The target is a DNA helicase from Eisenbergiella, possibly a single domain of it.

Target sequence: MIREIKQIVENYINNRNMASLVIGTYDGKYIVTDKQKMKIPMSCVAGNLLSSLKIGDRVYLFQNDGGADFYLLEIIGLPAVLEERKP

Starting antibody Fv, numbered sequentially along each chain: VH: EVQLVQSGAEVKKPGESLNISCKASGYTSDNLNIAWVRQLPGKGLEWMGIINVEESQSRYSPSFQGQVTISADKSISTAYLQWRSLKASDSAVYYCARFDFAYYYFDLWGRGTLVTVSS VL: QSVLTQPPSVSGAPGQRVTISCAGSSSLVGYILNFYWYQQLPGTAPKLLIYGDDERPSGVPDRFSGSKSGTSASLAITGLQAEDEADYYCQSYLLEPKLRIVFGTGTKVTVL

Backbone model:
Amino acid sequence: MIREIKQIVENYINNRNMASLVIGTYDGKYIVTDKQKMKIPMSCVAGNLLSSLKIGDRVYLFQNDGGADFYLLEIIGLPAVLEERKP
Amino acid sequence: EVQLVQSGAEVKKPGESLNISCKASGYTSDNLNIAWVRQLPGKGLEWMGIINVEESQSRYSPSFQGQVTISADKSISTAYLQWRSLKASDSAVYYCARFDFAYYYFDLWGRGTLVTVSS
Amino acid sequence: QSVLTQPPSVSGAPGQRVTISCAGSSSLVGYILNFYWYQQLPGTAPKLLIYGDDERPSGVPDRFSGSKSGTSASLAITGLQAEDEADYYCQSYLLEPKLRIVFGTGTKVTVL
Repeated sequence: MIREIKQIVENYINNRNMASLVIGTYDGKYIVTDKQKMKIPMSCVAGNLLSSLKIGDRVYLFQNDGGADFYLLEIIGLPAVLEERKP
Repeated sequence: EVQLVQSGAEVKKPGESLNISCKASGYTSDNLNIAWVRQLPGKGLEWMGIINVEESQSRYSPSFQGQVTISADKSISTAYLQWRSLKASDSAVYYCARFDFAYYYFDLWGRGTLVTVSS
Repeated sequence: QSVLTQPPSVSGAPGQRVTISCAGSSSLVGYILNFYWYQQLPGTAPKLLIYGDDERPSGVPDRFSGSKSGTSASLAITGLQAEDEADYYCQSYLLEPKLRIVFGTGTKVTVL
């Protein structure tokens, strides 16, 4: 009984896509997550830093609970001062 | 099966321009990252830069920034490496290779393009 | 100096074990690195041999093994065969401040 209930709860939690911090790398078209190697389309990503992304950039994303929405929180190593980034 | 087909060997003089190509044959994915790697005679491998062929988003190794141009034509799944003015020191074999940002490796290589620049 | 330094050559008799080091420079201290190995047979393009420090792609014999310690890596070839005579390159990458893909200096393996 208790084991079966724990299994049901565990399966439910795993299927909820709970909010989390995601780290990944921009490959020029997708953000490829470190965990599970998921390719996140840029249409699913919001944030003020999107136009600053260049191939190979490391990022932190926030994955929203209950949705497939991602927010670009940080480009790791990018200075706070605005710079023109080369192609 | 997927292959990277590189253009043929080139014999050039200093000051001439050159454009060599790397075509992904049999490729069905909508996301292709191609890197260029130089191998000087009797020397090791040097990463020159990388391009996402679909988005034409590129990045250069610091040693090659401003020395070459990397470009792509997504309609034919082809990446290019171009020199405006060749030097004798550019004589090398140039490989293209597919780079995977999930695993950070080169899992598919072209056969290489021999470039000979002699005065 | 090179970011990833390998011995220029190593040699062994058939059936022996050889190892190839890939020593990261002091500039790599503080980075978490993953290492990759490529085999380049004479006159051919490189081929992926080891990824993720110690993983073998399908078709690579288990006599090839990789390991990592800090900023350095090692490739071991056991049961050395004549067909193993090639150049071997380690590879890593740096992501900060910018993407930089780095190959080792290369090691020629000679089978005696």

All structures and binding outcomes here are computed predictions rather than laboratory measurements.

Problem: What happens on changing heavy-chain phenylalanine 101 to lysine, in CDR-H3?

Solution: The change is predicted to impair binding severely. Phe101 lies against target Thr25, Asp27, Ile55 and Gly56, whereas the lysine candidate has no reliable placement. This patch probably suits a nonpolar ring better than a flexible, charged chain, even with an aspartate nearby.

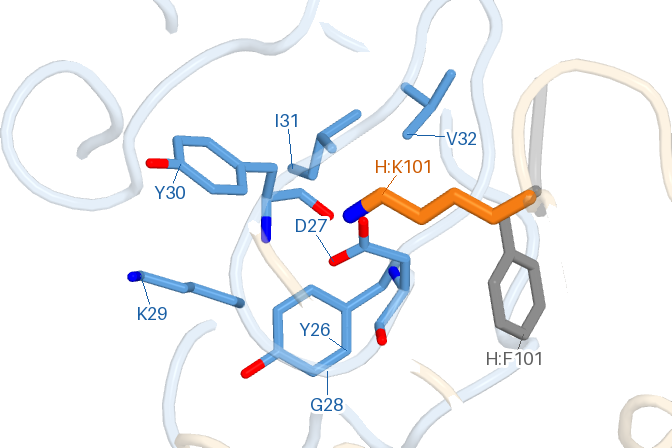
Heavy-chain phenylalanine 101 to lysine, overlaid near target Asp27 and Val32, with the old side chain gray, the new orange and the target blue. Only one of the repeated predictions is pictured each time, with dashes for its possible hydrogen bonds; only those that persist from model to model count as bonds in the text.

Problem: How does a candidate fare with heavy-chain arginine 59 to lysine, phenylalanine 101 to tryptophan and tyrosine 104 to tryptophan?

Solution: The trio is computed to be strongly unfavorable, and its pose is uncertain. Arg59 ordinarily hydrogen-bonds to the target's Ile55 backbone and pairs with its Asp57, while Tyr104 hydrogen-bonds to target Thr25. Lysine's shorter reach or the larger rings could be responsible.

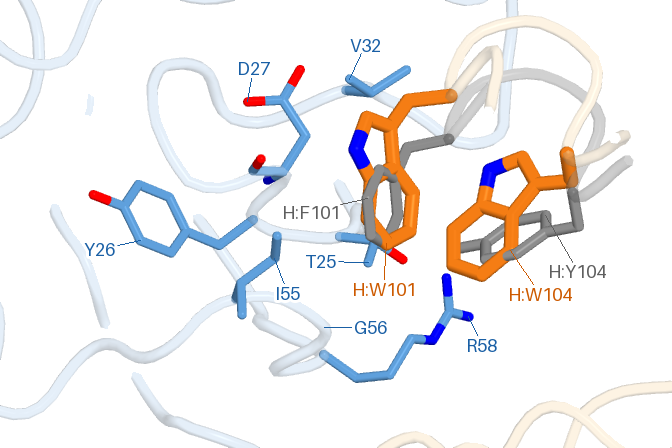
Heavy-chain phenylalanine 101 and tyrosine 104 to tryptophan, overlaid near target Thr25, Val32 and Ile55.

Problem: What follows from heavy-chain asparagine 33 to aspartate, in CDR-H1?

Solution: This is predicted to destabilize the complex greatly, leaving no dependable pose. Asn33 only grazes target Asp27 and Ile55. Aspartate is nearly the same shape, so the likely trouble is a negative charge beside Asp27.

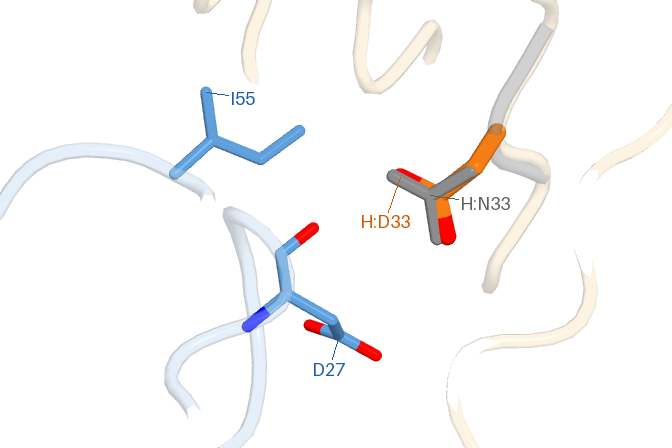
Heavy-chain asparagine 33 to aspartate, overlaid near target Asp27 and Ile55.

Problem: What is the effect of heavy-chain asparagine 52 to aspartate and tyrosine 104 to proline, with light-chain leucine 95 to aspartate?

Solution: Together they are predicted to impair binding badly, and the pose is unresolved. Asn52 hydrogen-bonds to the target's Asp27 backbone, Tyr104 bonds to target Thr25, and Leu95 rests on target Arg58. The replacements remove two hydrogen-bond donors and a nonpolar surface, and any of these losses might matter.

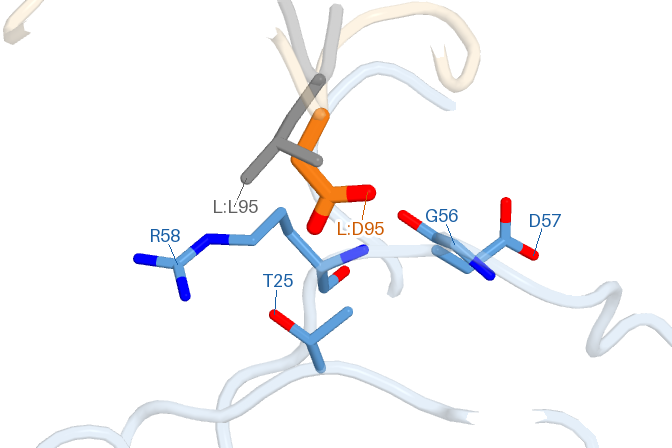
Light-chain leucine 95 to aspartate, overlaid near target Thr25, Asp57 and Arg58.

Problem: What comes of heavy-chain asparagine 31 to valine, glutamine 57 to alanine and tyrosine 104 to tryptophan?

Solution: The combination is computed to be highly unfavorable, with no trustworthy placement. Asn31 hydrogen-bonds to target Asp27, which valine's side chain cannot do, and alanine offers less surface where Gln57 meets target Gly28 and Ile55. Neither effect can be separated from the tryptophan's.

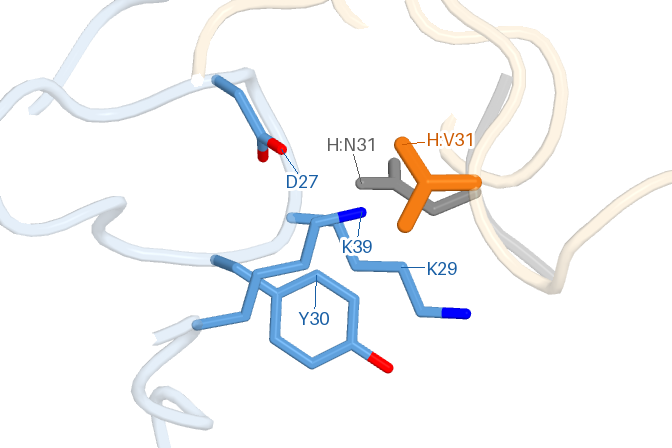
Heavy-chain asparagine 31 to valine, overlaid near target Asp27, Lys29 and Tyr30.

Problem: How does the complex respond to heavy-chain aspartate 30 to tryptophan, in CDR-H1?

Solution: The change is predicted to destabilize it sharply. Asp30 makes a salt bridge and a backbone hydrogen bond with target Lys29, plus a hydrogen bond to Tyr30. With tryptophan, the antibody shifts and the ring lands on target Tyr12, suggesting that the original polar site accommodates it poorly.

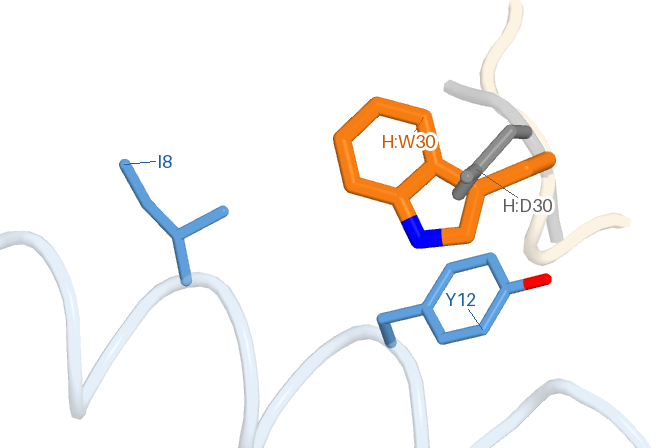
Heavy-chain aspartate 30 to tryptophan near target Ile8 and Tyr12, with the old binder overlaid on the new pose.

Problem: What does heavy-chain tyrosine 103 to asparagine do in CDR-H3?

Solution: It is predicted to leave binding about the same, so the starting design remains the running best. Tyr103 leans on target Lys37, while asparagine makes no lasting contact. The ring's contribution appears dispensable.

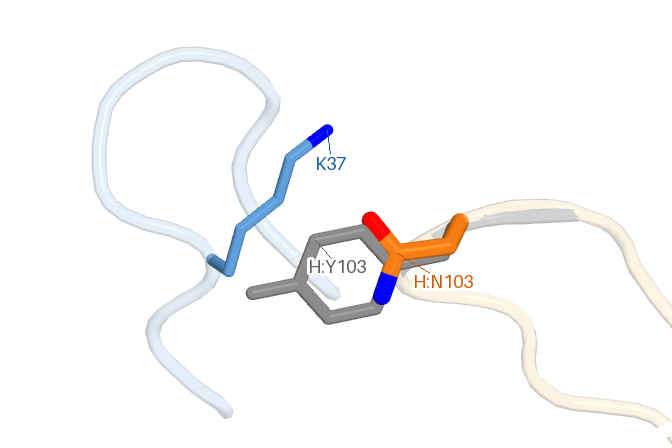
Heavy-chain tyrosine 103 to asparagine, near target Lys37.

Problem: What results from heavy-chain serine 29 to aspartate, with light-chain tyrosine 31 to lysine and leucine 95 to phenylalanine?

Solution: The set is predicted to improve binding and becomes the running best. Positions 29 and 31 make no steady target contact before or after. Phe95 keeps leucine's contact with target Arg58 and also reaches Thr25, plausibly through its broader ring, though the credit cannot be assigned to one change.

Elsewhere, heavy-chain Gln57 gains a hydrogen bond to the target's Ile55 backbone, and light-chain Pro97 meets target Gly77. Heavy-chain Phe101 trades target Gly56 for Val32, and heavy-chain Asp30 loses its bond to target Tyr30.

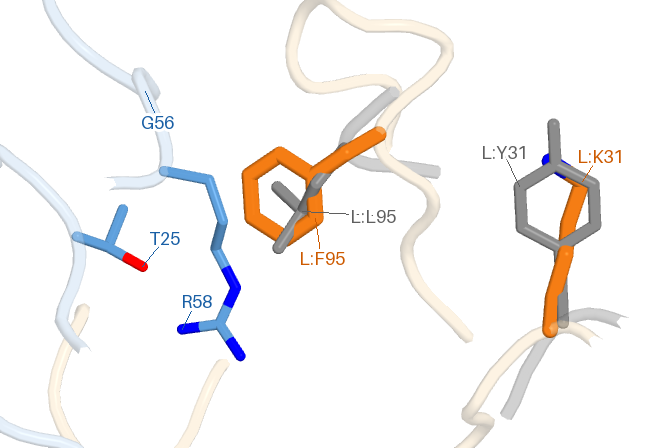
Light-chain leucine 95 to phenylalanine and tyrosine 31 to lysine, with target Thr25, Gly56 and Arg58.

Problem: How do heavy-chain asparagine 31 to threonine, asparagine 33 to glutamine and glutamine 57 to lysine compare with the running best?

Solution: They are computed to be far less favorable, and no pose is convincing. Threonine may miss Asn31's bond to target Asp27, glutamine may crowd that same aspartate, and lysine brings positive charge near target Lys54. The cause remains open.

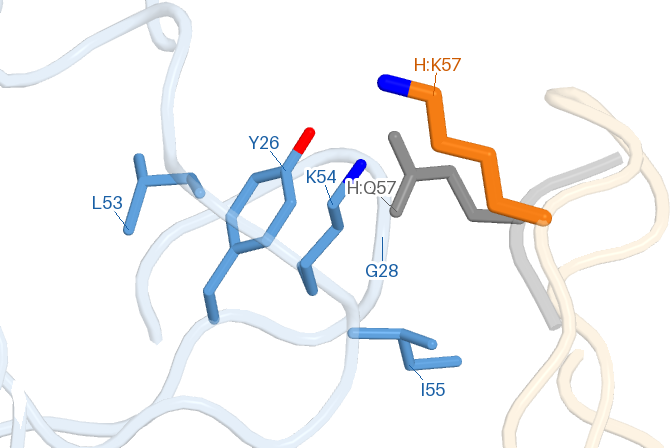
Heavy-chain glutamine 57 to lysine, overlaid near target Gly28, Lys54 and Ile55.

Problem: What happens with heavy-chain asparagine 52 to glutamate, in CDR-H2?

Solution: This change is predicted to impair binding heavily, leaving the placement uncertain. Asn52 sits against target Gly28 and hydrogen-bonds to the Asp27 backbone. Glutamate is longer, negatively charged and unable to donate a hydrogen bond. The earlier aspartate shares the last two traits, which suggests a need for a neutral donor.

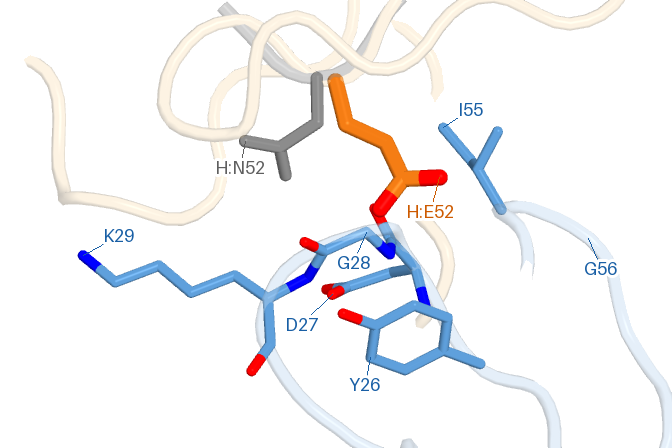
Heavy-chain asparagine 52 to glutamate, overlaid near target Asp27, Gly28 and Lys29.

Problem: What is the consequence of heavy-chain glutamine 57 to valine, in CDR-H2?

Solution: Valine is computed to be unfavorable. It still touches target Gly28 but loses both the packing and the hydrogen bond with Ile55. Heavy-chain Phe101 also parts from target Val32, and light-chain Phe95 from target Thr25. A polar group at 57 may help seat the wider interface.

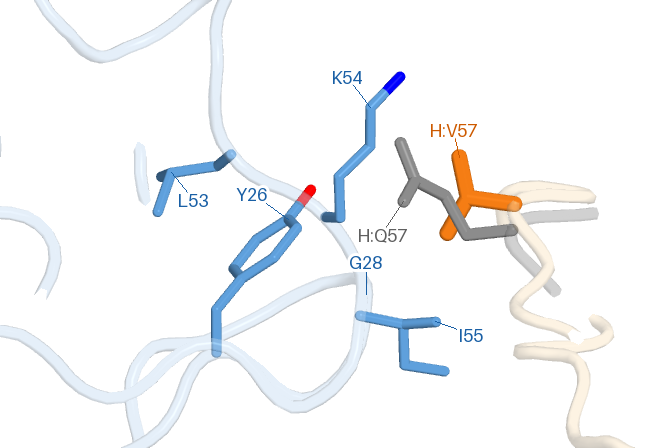
Heavy-chain glutamine 57 to valine, near target Gly28, Lys54 and Ile55.

Problem: What about heavy-chain alanine 102 to asparagine and tyrosine 104 to tryptophan, with light-chain phenylalanine 95 to serine?

Solution: These changes are predicted to destabilize the complex severely, with no reliable pose. Ala102 lies close enough to target Lys37 for a backbone hydrogen bond, so asparagine may crowd it. Serine gives up the ring that covers target Thr25 and Arg58. Tryptophan 104 again accompanies a poor prediction, but never appears alone.

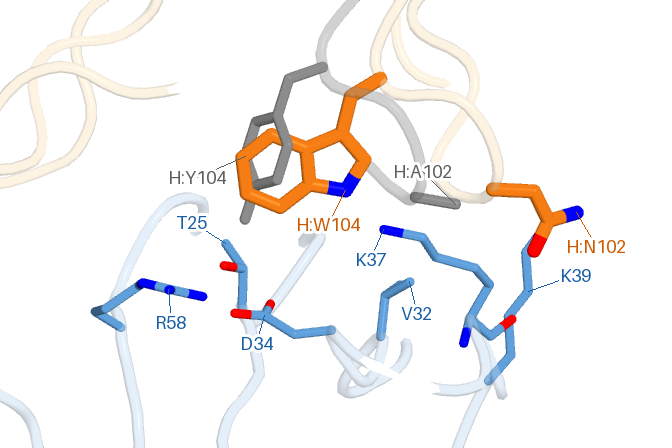
Heavy-chain tyrosine 104 to tryptophan and alanine 102 to asparagine, overlaid near target Thr25 and Lys37.

Problem: How does a candidate do with heavy-chain asparagine 31 to lysine and isoleucine 50 to threonine, plus light-chain proline 97 to phenylalanine?

Solution: It is computed to be very unfavorable and cannot be placed reliably. Lysine puts positive charge where Asn31 touches target Lys29, threonine weakens Ile50's nonpolar match with target Ile55, and phenylalanine adds bulk where Pro97 meets target Gly77. Any of these could contribute.

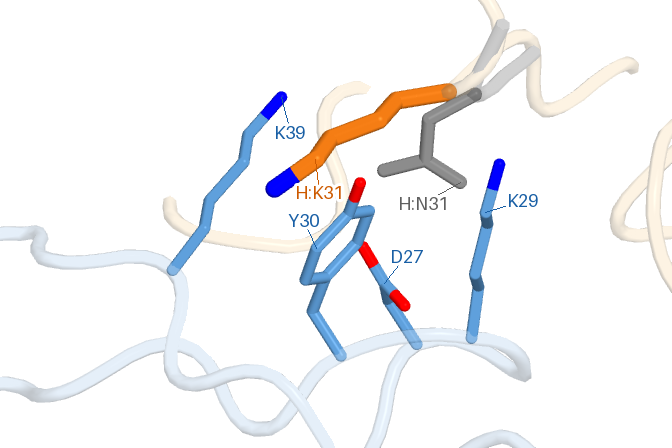
Heavy-chain asparagine 31 to lysine, overlaid near target Asp27, Lys29 and Tyr30.

Problem: What follows from heavy-chain glutamate 55 to lysine, in CDR-H2?

Solution: The charge reversal is predicted to impair binding. Glu55 touches target Gly28 and Lys29, but lysine keeps only Gly28, perhaps repelled by Lys29. Nearby contacts rearrange: heavy-chain Asn33 gains a bond to the target's Asp27 backbone, while heavy-chain Asp30 loses its backbone bond to Lys29.

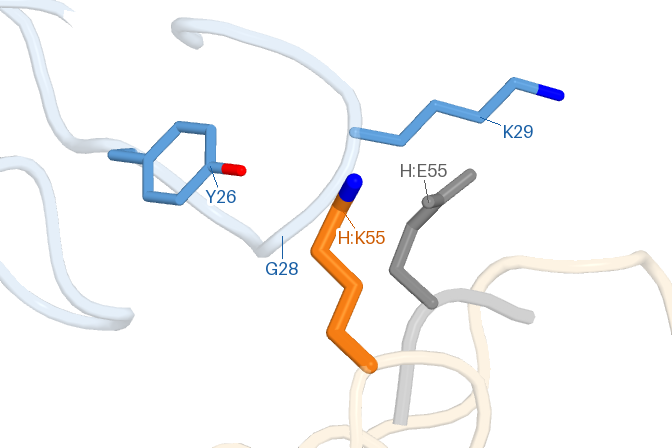
Heavy-chain glutamate 55 to lysine, near target Gly28 and Lys29.

Problem: What is the effect of heavy-chain glutamine 57 to aspartate, in CDR-H2?

Solution: Aspartate is predicted to stabilize the complex, and this candidate becomes the running best. It keeps glutamine's contacts with target Gly28 and Ile55, hydrogen bond included, and adds target Lys54, whose positive charge probably suits it. Heavy-chain Ser58 gains a backbone hydrogen bond to Lys54, and light-chain Lys98 forms a salt bridge with the target's own Asp57.

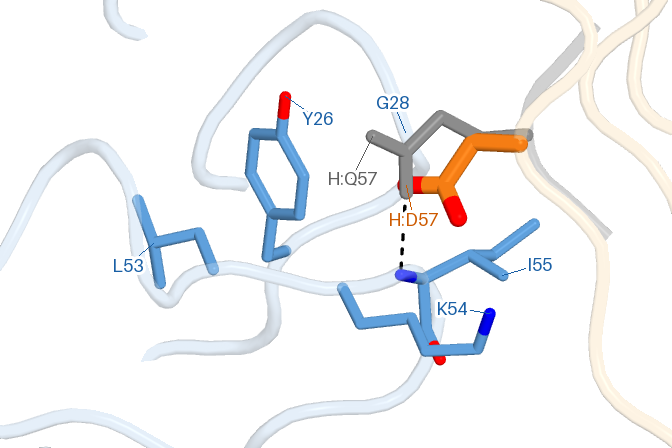
Heavy-chain glutamine 57 to aspartate, near target Gly28, Lys54 and Ile55.

Problem: What comes of heavy-chain phenylalanine 101 to histidine, with light-chain proline 97 to tryptophan and leucine 99 to serine?

Solution: The group is predicted to impair binding drastically, and the pose is in doubt. Histidine is more polar than the ring lying on target Val32 and Ile55. Pro97 touches target Ile76 and Gly77, and Leu99 rests on target Gly56 with a backbone-to-backbone hydrogen bond. Lost nonpolar packing or added bulk may explain the result.

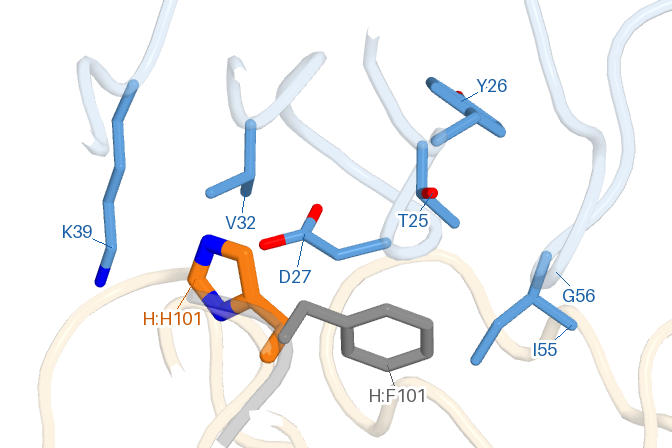
Heavy-chain phenylalanine 101 to histidine, overlaid near target Thr25, Asp27, Val32 and Ile55.

Problem: What happens on changing heavy-chain aspartate 30 to glutamate, in CDR-H1?

Solution: The change is computed to be roughly neutral, and the running best keeps aspartate. Glutamate retains the backbone hydrogen bond to target Lys29 but loses the salt bridge. Tryptophan's earlier cost therefore probably reflects more than the loss of that bridge.

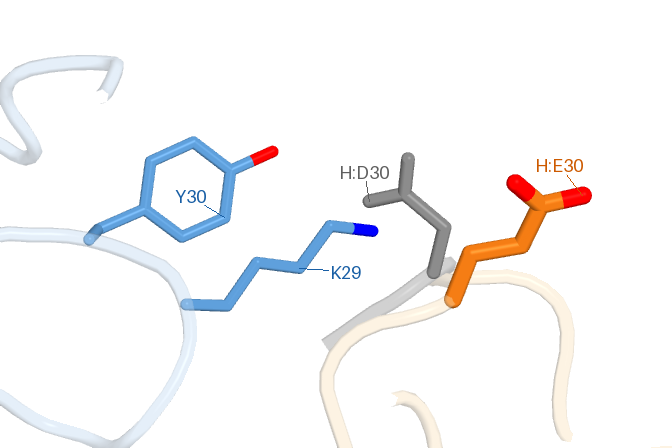
Heavy-chain aspartate 30 to glutamate, near target Lys29 and Tyr30.

Problem: What does light-chain lysine 98 to glycine do in CDR-L3?

Solution: Glycine is predicted to improve binding and is carried forward. Lysine's salt bridge with target Asp57 disappears, and glycine only brushes target Gly56, so the contacts do not explain the gain. Glycine's backbone freedom might let the loop settle more comfortably.

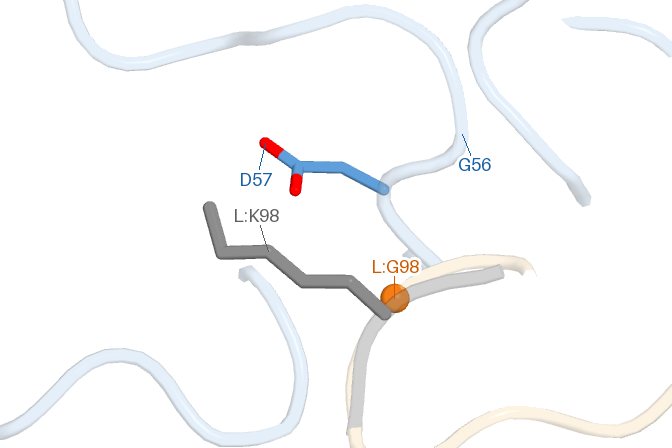
Light-chain lysine 98 to glycine, near target Gly56 and Asp57.

That candidate is the best overall, with a confidently modelled interface and far better predicted binding than the start. It carries heavy-chain Asp29 and Asp57, and light-chain Lys31, Phe95 and Gly98.

Final sequence: VH: EVQLVQSGAEVKKPGESLNISCKASGYTDDNLNIAWVRQLPGKGLEWMGIINVEESDSRYSPSFQGQVTISADKSISTAYLQWRSLKASDSAVYYCARFDFAYYYFDLWGRGTLVTVSS VL: QSVLTQPPSVSGAPGQRVTISCAGSSSLVGKILNFYWYQQLPGTAPKLLIYGDDERPSGVPDRFSGSKSGTSASLAITGLQAEDEADYYCQSYLFEPGLRIVFGTGTKVTVL

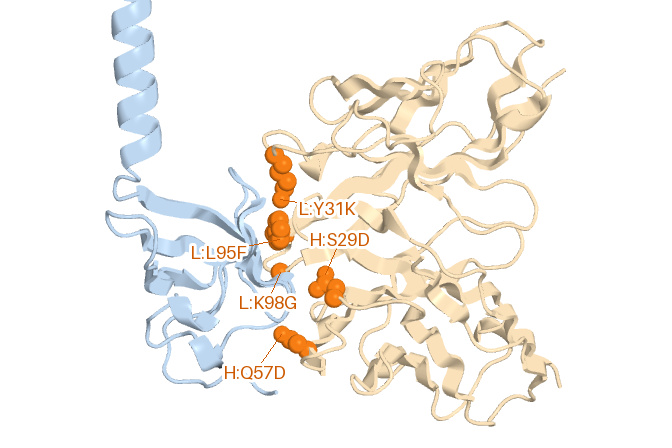
The whole final complex, with the target pale blue, the binder pale orange and the changed side chains as orange spheres.

The predictions favor a binder that grips two neighboring target stretches, Thr25 to Val32 and Lys54 to Arg58. On the heavy chain, that means phenylalanine at 101 over target Val32 and Ile55, neutral asparagines at 33 and 52 near target Asp27, acidic residues at 30 and 55 beside target Lys29, and aspartate at 57 beside target Lys54. Heavy-chain Asn31, Ile50, Arg59, Ala102 and Tyr104, and light-chain Phe95, Pro97 and Leu99, complete the modelled interface, although none is changed in isolation. Light-chain 98 does better as glycine than lysine, and heavy-chain 103 can spare its ring.

On the heavy chain, the predictions argue against acids at 33 or 52, lysine at 55 or 101, valine at 57 and tryptophan at 30. They also suggest that a salt bridge is not always worth preserving, since one is lost at no apparent cost and another with a predicted gain.